Scientist: The target is a bacterial methylated-DNA-protein-cysteine methyltransferase-like protein.

Target sequence: MTNDTSFYENVYKIVRQIPKGSVATYGLIAHWLGSQRASRAVGWALRAAPSGIPAHRVVKKDGTLAHAGVFGGEDFQRGWLEKEGVTFDQEGKVNMEHHVWPGPDDG

Starting nanobody, numbered sequentially rather than by an antibody scheme: QVQLVESGGGLVQVGGSLRLSCVVSGSDVPILSLGWYRQAPGKRREMVADINNGGDTIYAGSVKGRFTISRDNAKKTSYLQMNNVKPEDTGVYYCRLISFTSYWGQGTQVTVSS

The predicted pose of the binder on its target:
């Protein structure tokens, strides 16, 4: 793995702020961290996430769950999100209009 | 202490143009992105546009093709060029700085009249 360690830490700094009941997208996190093209790198960072990082709250732009090695698969990610109050449509995608996180809290 | 100061708001005719500016001053916090948000009365604040450190942009669908966000890193300034404005663009426009936390300006009013 050739990803920058400080990039991983920056991903975790953002992701730990996502509250229960909300989700963020790989692309928006990548955008904030300096490159919209870095969505795969965000995914790799989240697969390597230490204990306590709520990586399960990160989904694809359309609300599709990503495969997540640390999650044990999409069914486990969905279960964690549902316990947190996240709702899903009939296609199994997160209801993004209700759950998208607008970004880090006010400073 | 970080301060964000918006300017350039005001009254603009439907179909007209307006340019908003946001100057970042104070602390040396890292700037991950600079964004523009707007809030109409009784509505939630919504993202209008955001530009990251690498120059990539995001636009709300309602403004895509009409608004352009840009930044001047030397002046620590973000610009929102608003073209072909519509009545629904009326609202208070806020500059936002993302630096692992968010910093907000006080807002500048944009009013679109026919």
């Amino acid at each position: 793995m050739t990803n920058d360690t400080s990039f991983y830490e920056n991903v975790y700094k953002i992701v730990r702020q996502i509250p229960k009941g909300s989700v963020a997208t790989y692309g928006l996190i990548a955008h904030w961290l300096g490159s919209q093209r870095a969505s795969r790198a965000v995914g790799w960072a989240l697969r390597a996430a230490p204990s306590g990082i709520p990586a399960h709250r990160v989904v694809k732009k359309d609300g599709t769950l990503a495969h997540a090695g640390v999650f044990g698969g999409e069914d486990f990610q969905r279960g964690w999100l549902e316990k947190e109050g996240v709702t899903f449509d009939q296609e199994g995608k997160v209801n993004m209009e209700h759950h998208v996180w607008p970004g880090p809290d006010d400073g | 202490q970080v301060q964000l100061v918006e300017s350039g708001g005001g009254l603009v005719q439907v179909g007209g143009s307006l340019r908003l500016s946001c100057v970042v001053s104070g602390s040396d916090v890292p700037i991950l992105s600079l964004g523009w948000y707007r809030q109409a009365p009784g509505k939630r604040r919504e993202m209008v546009a955001d530009i990251n450190n690498g120059g990539d942009t995001i636009y709300a669908g309602s403004v895509k093709g009409r608004f352009t966000i840009s930044r001047d890193n030397a002046k620590k300034t973000s610009y929102l060029q608003m073209n072909n404005v519509k009545p629904e663009d009326t609202g208070v426009y806020y500059c936002r700085l993302i630096s692992f936390t968010s910093y907000w300006g006080q807002g500048t009013q944009v009013t679109v009249s026919s």

Colleague: Every structure here, and every gain, loss or tie, is computed rather than measured.

Scientist: In the first trial, is predicted binding worse or better with Asp56Asn, Ile98Val and Ser102Ala in the nanobody?

Colleague: Worse. In the starting design, Asp56 in CDR2 hydrogen-bonds to the backbone of the target's Gln36. In CDR3, Ile98 rests against the target's Trp32 and Pro104, and Ser102 hydrogen-bonds to that proline's backbone. The mutations remove a charge, a carbon and a hydroxyl, but the variant cannot be placed reliably, so their separate effects are unclear.

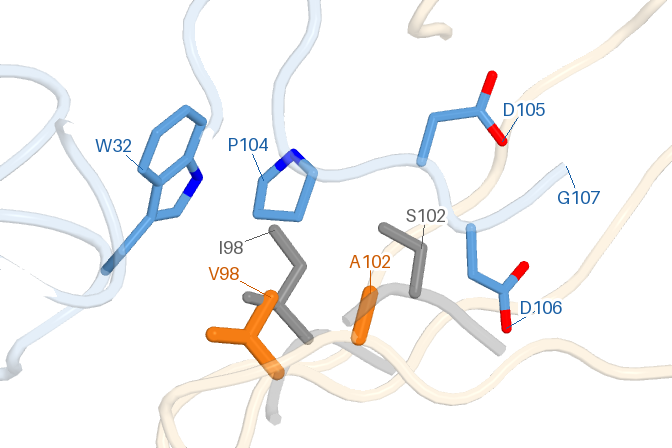
Ser102Ala and Ile98Val near Trp32 and Pro104, with old side chains gray, new ones orange and target residues blue. Throughout, dashed lines are the polar contacts of just the one model drawn; the text counts only contacts that most of the models share.

Scientist: Is the Ser33Tyr, Asp56Ser, Ile98Gln variant a weaker or stronger partner?

Colleague: Much weaker, the predictions say, with no dependable binding geometry. Ser33 in CDR1 only grazes the target's Trp32, and tyrosine may not fit there. Shortening residue 56 or making residue 98 polar could also cost contacts. The starting design remains the working design.

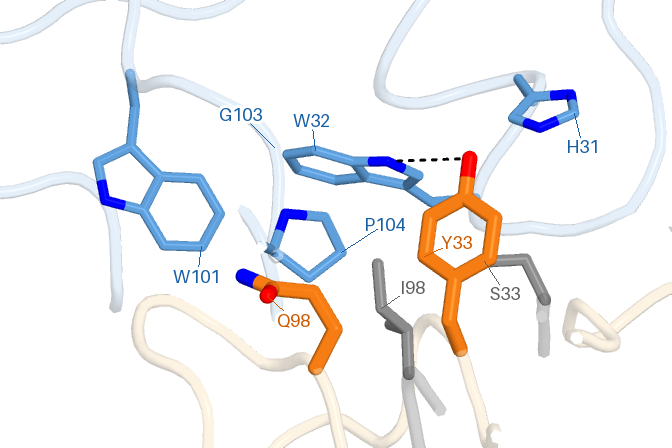
Ser33Tyr and Ile98Gln near the target's His31, Trp32 and Pro104.

Scientist: Asp56Glu alone would impair recognition of the target. True?

Colleague: Not true; predicted recognition improves. Glutamate keeps the hydrogen bond and packing with the target's Gln36 and also reaches its Ser35. The extra methylene probably lets the same charge lie along more of that loop. The binder's Thr101 also gains contact with the target's Gly107. This becomes the working design.

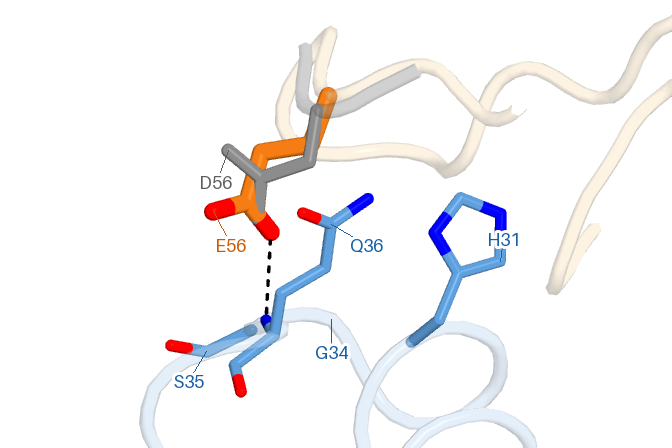
Asp56Glu beside the target's Ser35 and Gln36.

Scientist: Suppose someone swaps in Ser33Asp, Ile51Tyr and Ile98Asn. Is that an upgrade?

Colleague: No, a large predicted downgrade, and the complex is left uncertain. Ser33 and CDR2's Ile51 only skim the target's Trp32 and His31, respectively. A charge at 33 and a polar amide at 98 may suit the tryptophan's nonpolar face poorly, though the bulkier residue 51 could also matter.

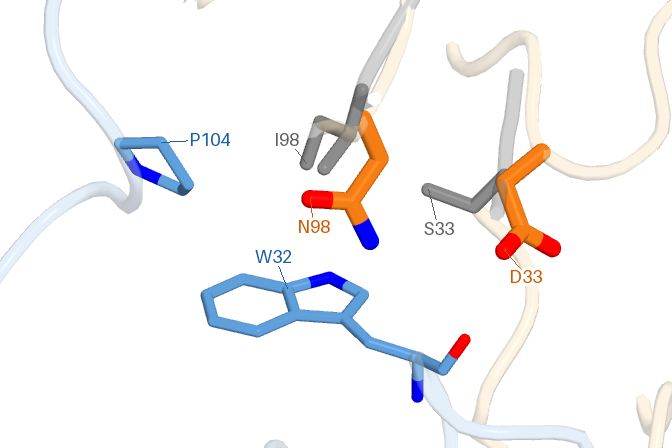
Ile98Asn and Ser33Asp, overlaid on the earlier pose, near the target's Trp32 and Pro104.

Scientist: Is binding worse or better with Leu32Val, Gly54Pro and Phe100Glu?

Colleague: Far worse, as modelled, with no trustworthy placement. Phe100 in CDR3 lies against the target's Asn10, Lys13, Ile14 and Leu33, and glutamate is an unlikely substitute for that broad ring. Yet valine also trims Leu32 in CDR1, near the target's Ile14, and proline restricts the CDR2 backbone near its Gly34, so the cause stays open.

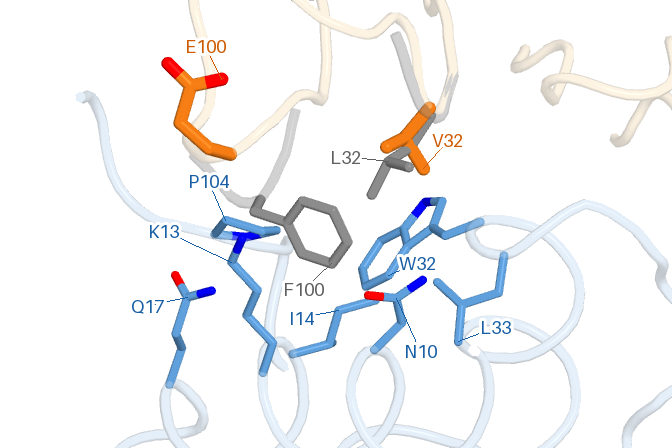
Phe100Glu and Leu32Val, overlaid on the earlier pose, near the target's Asn10, Lys13, Ile14 and Leu33.

Scientist: Do Leu32Ile, Asn52Thr and Thr101Val make a weaker or stronger partner?

Colleague: Much weaker, by prediction, and no clear pose emerges. Asn52 in CDR2 hydrogen-bonds to the backbone of the target's His31 and touches its Gly34; threonine may be too short for that. Isoleucine also moves the branch at 32 toward the backbone, while valine removes a hydroxyl near the target's Gly107. Any could contribute.

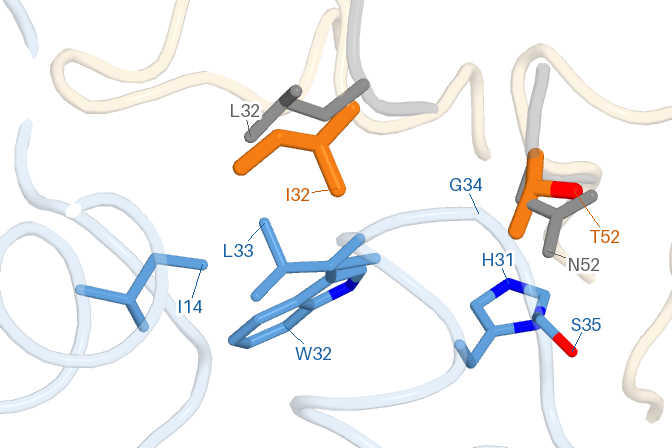
Leu32Ile and Asn52Thr, overlaid on the earlier pose, near the target's Ile14, His31 and Gly34.

Scientist: Thr57Ala, Arg96His and Ile98Arg would impair recognition. True?

Colleague: Not true; recognition is predicted to improve, and all three enter the working design. Residue 57 bonds to the target's Gln36 through its own backbone, so alanine keeps that link. His96 in CDR3 gives up arginine's hydrogen bonds to the backbone of the target's Pro102 and Pro104. Arg98 lies against the target's Trp32 and Trp101, and a flat, positive group generally suits aromatic rings.

The binder's Tyr37 gains contact with the target's Pro102, while Phe100 loses its links to Gln17 and Leu33, and Thr101 leaves Gly107. No single mutation can take the credit.

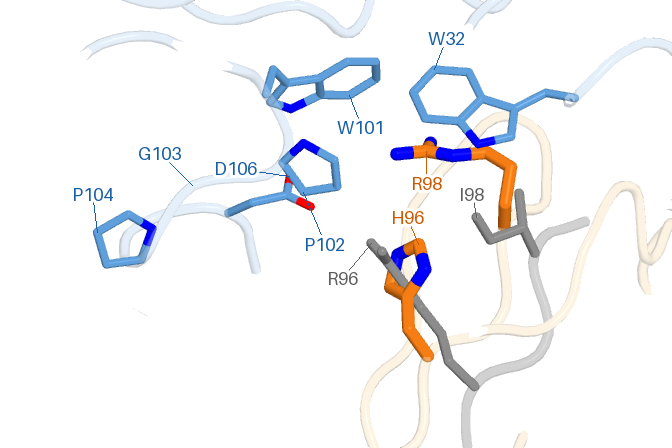
Ile98Arg and Arg96His near the target's Trp32, Trp101, Pro102 and Pro104.

Scientist: Would swapping in Ile51Leu, Ile58Trp and Thr101Ile be an upgrade?

Colleague: No, a predicted downgrade. Residue 51 still just brushes the target's His31. Trp58 in CDR2 keeps isoleucine's contact with that histidine and adds the target's Leu28, and the binder's Asp50 engages His31 more. However, Thr101 sits against the target's polar Gln17, which isoleucine hardly reaches. The contacts do not clearly explain the decline.

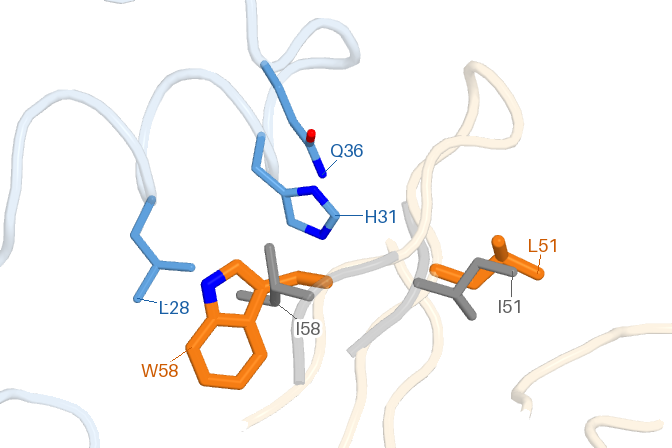
Ile58Trp and Ile51Leu near the target's Leu28, His31 and Gln36.

Scientist: Is binding worse or better with Leu32Trp alone?

Colleague: Far worse, in the prediction. Leucine rests on the target's Ile14, whereas tryptophan spreads over its Asn10, Ile14 and Leu33. The binder's Phe100 loses Asn10 and Ile14, although it and Arg98 gain hydrogen bonds to the target's Gln17. The larger ring seems to crowd Phe100 off its patch.

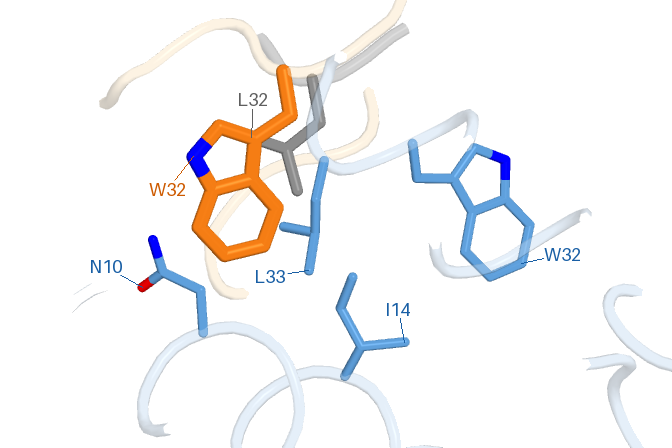
Leu32Trp against the target's Asn10, Ile14 and Leu33.

Scientist: Is the Ser33Trp, Glu56Gln, Thr101Leu variant weaker or stronger?

Colleague: Its expected binding is much weaker, and its position on the target is unresolved. Tryptophan adds considerable bulk beside the target's His31 and Trp32, glutamine removes the charge by its Gln36, and leucine removes the hydroxyl by its Gln17. Their effects cannot be separated.

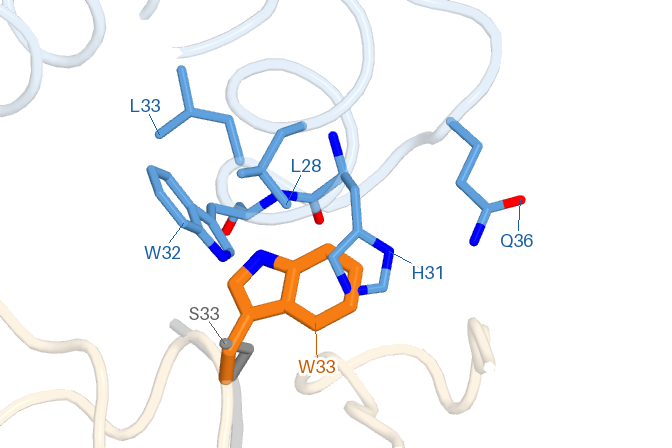
Ser33Trp, overlaid on the earlier pose, near the target's His31 and Trp32.

Scientist: Ser102Gly would impair recognition. True?

Colleague: Not true; modelled recognition improves, and the working design takes the glycine. By now Ser102 only grazes the target's Pro102, and glycine likewise grazes its Gly107. The gains lie elsewhere: the binder's Arg45 and Arg98 hydrogen-bond to the backbone of the target's Pro104 and Gly107, respectively. Extra room or flexibility may let the target's tail settle closer.

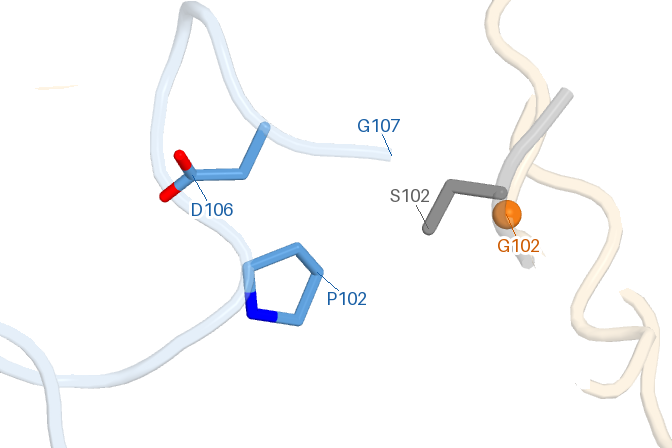
Ser102Gly near the target's Pro102, Asp106 and Gly107.

Scientist: Suppose someone introduces Asn52Phe, Ile58Leu and Phe100Trp. An upgrade?

Colleague: No, a steep computed downgrade, without a credible arrangement of the pair. Phenylalanine cannot make Asn52's side-chain hydrogen bond to the target's His31, and leucine reshapes another contact with that histidine. Tryptophan may also overfill the patch on the target's Asn10, Lys13 and Ile14.

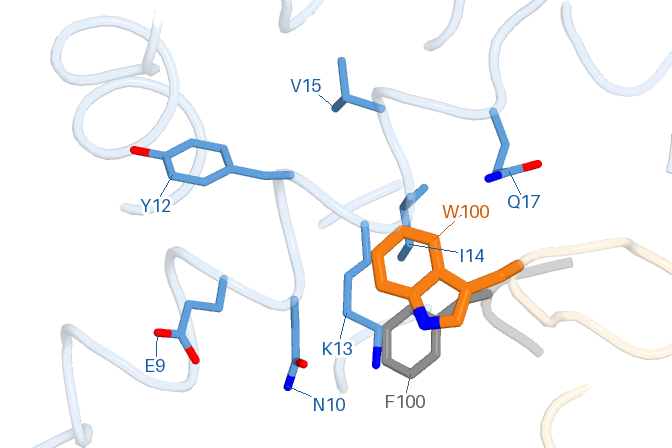
Phe100Trp, overlaid on the earlier pose, near the target's Asn10, Lys13 and Ile14.

Scientist: Is binding worse or better with Tyr103Phe?

Colleague: Neither; it is predicted to stay about the same. Either ring at this CDR3 position just brushes the target's Gly107, so the hydroxyl appears to matter little. The working design keeps tyrosine.

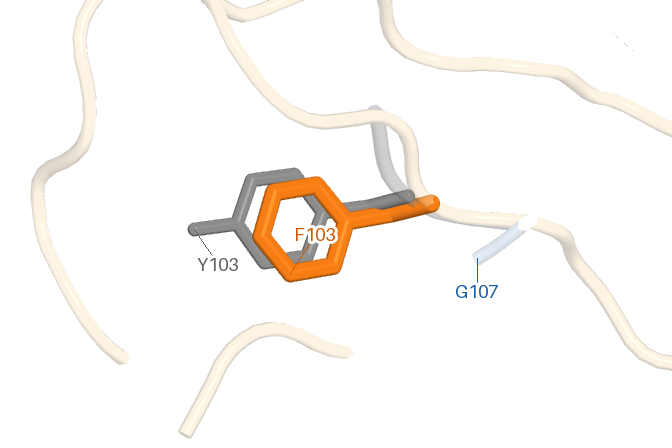
Tyr103Phe beside the target's Gly107.

Scientist: Does Leu32Pro make a weaker or stronger partner?

Colleague: A far weaker one, according to the prediction, with no reliable pose. Leucine now touches the target's Ile14, Trp32 and Leu33 only lightly. Since both this mutation and the larger tryptophan fare badly, leucine's particular shape may help organize CDR1 and its neighbors.

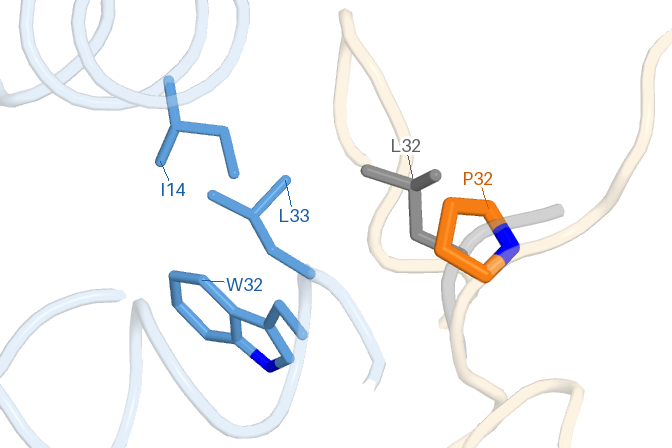
Leu32Pro, overlaid on the earlier pose, near the target's Ile14, Trp32 and Leu33.

Scientist: Ser33Thr would impair recognition. True?

Colleague: True, predicted recognition suffers greatly. Threonine presses on the target's Trp32, which serine only skims, and the binder's Asn52 and Phe100 gain hydrogen bonds to the target's His31 and Gln17. But framework Arg44 loses its packing on the target's His98, and Arg45 loses its hold on Pro104. One added methyl may shift the nanobody enough to loosen those distant contacts.

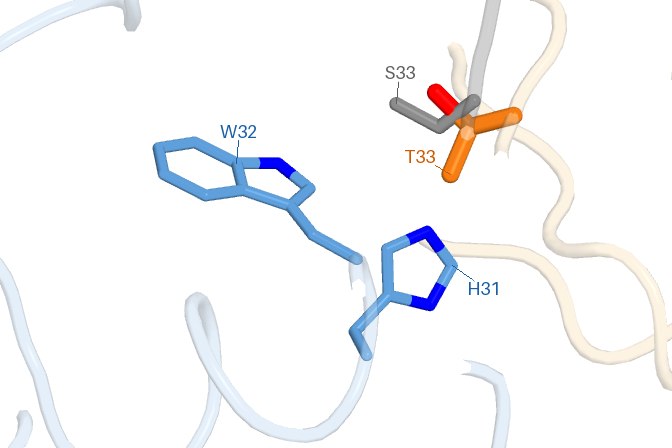
Ser33Thr beside the target's His31 and Trp32.

Scientist: Would Ile58Thr, Arg98Lys and Phe100Leu together be an upgrade?

Colleague: No, a major predicted downgrade, and the docking is uncertain. Threonine offers the target's His31 less nonpolar surface. Lysine keeps the charge but lacks arginine's flat end beside the target's Trp32 and Trp101, and leucine removes the ring over its Ile14. Three contact sites change at once, so none can be singled out.

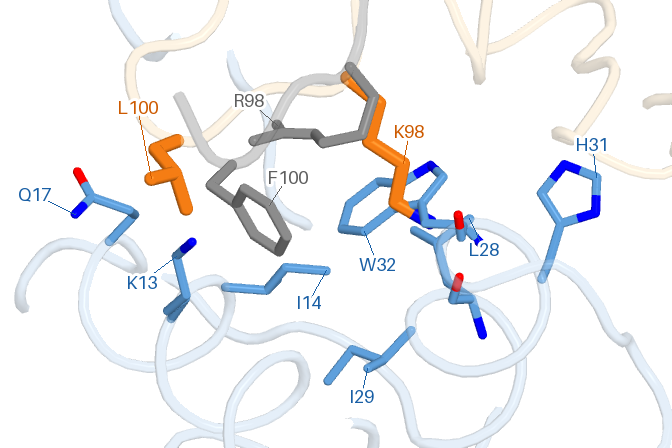
Phe100Leu and Arg98Lys, overlaid on the earlier pose, near the target's Lys13, Ile14 and Trp32.

Scientist: Is binding worse or better with Leu32Phe?

Colleague: Far worse, as computed, with no convincing placement. Phenylalanine is still hydrophobic, but it is flatter and larger than the leucine beside the target's Ile14, Trp32 and Leu33. That again suggests shape matters here more than hydrophobicity alone.

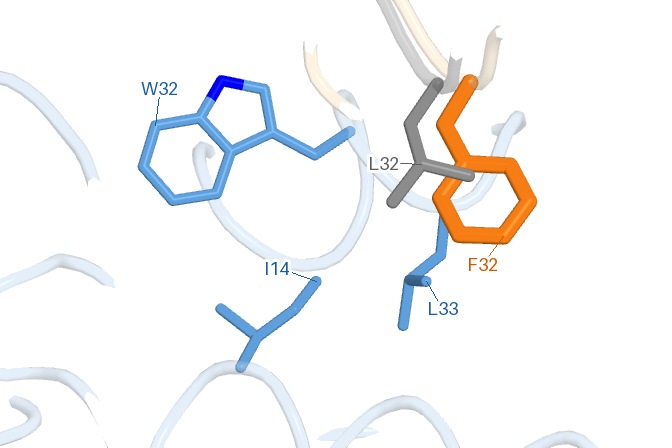
Leu32Phe, overlaid on the earlier pose, near the target's Ile14, Trp32 and Leu33.

Scientist: Which design comes out best overall?

Colleague: The one carrying Asp56Glu, Thr57Ala, Arg96His, Ile98Arg and Ser102Gly. It is predicted to bind far better than the start, and its modelled interface is confident.

Its sequence is: QVQLVESGGGLVQVGGSLRLSCVVSGSDVPILSLGWYRQAPGKRREMVADINNGGEAIYAGSVKGRFTISRDNAKKTSYLQMNNVKPEDTGVYYCHLRSFTGYWGQGTQVTVSS

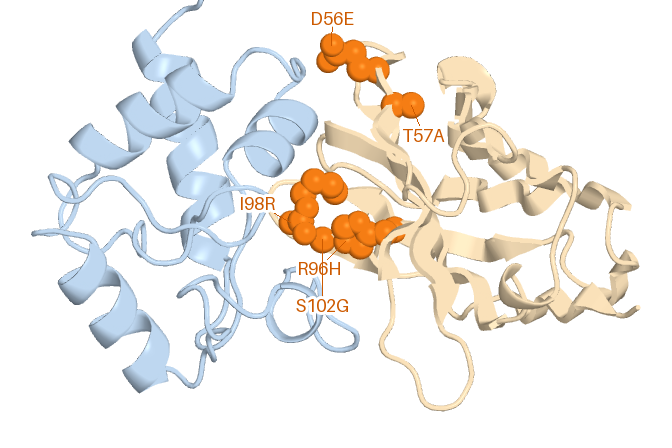
The final complex, with the target pale blue, the binder pale orange and side chains that differ from the start as orange spheres.

Scientist: What does this target want from a binder?

Colleague: The predictions favor covering three areas. On the target's helical patch of Asn10, Lys13 and Ile14, they favor the binder's aromatic Phe100. Around the target's His31 and the loop to Gln36, they favor hydrogen bonds from Asp50, Asn52, the longer acid Glu56 and the backbone of residue 57, with nonpolar support from Ile58 and, on the target's Leu28, Met47.

Toward the target's tail, they favor Arg98 against its Trp32 and Trp101, with glycine at binder position 102. The binder's Tyr37, His96 and Trp104 surround the target's Pro102, while Arg44, Arg45, Arg98 and Trp104 hydrogen-bond to the target's backbone. Support for most individual choices comes from contacts or grouped mutations; only Glu56 and Gly102 improve the prediction in isolation.

The clearest things to avoid are replacing the binder's Leu32 and enlarging its Ser33. Both touch the target only lightly, yet every variant altering either is predicted to bind far worse, even when it adds local contacts.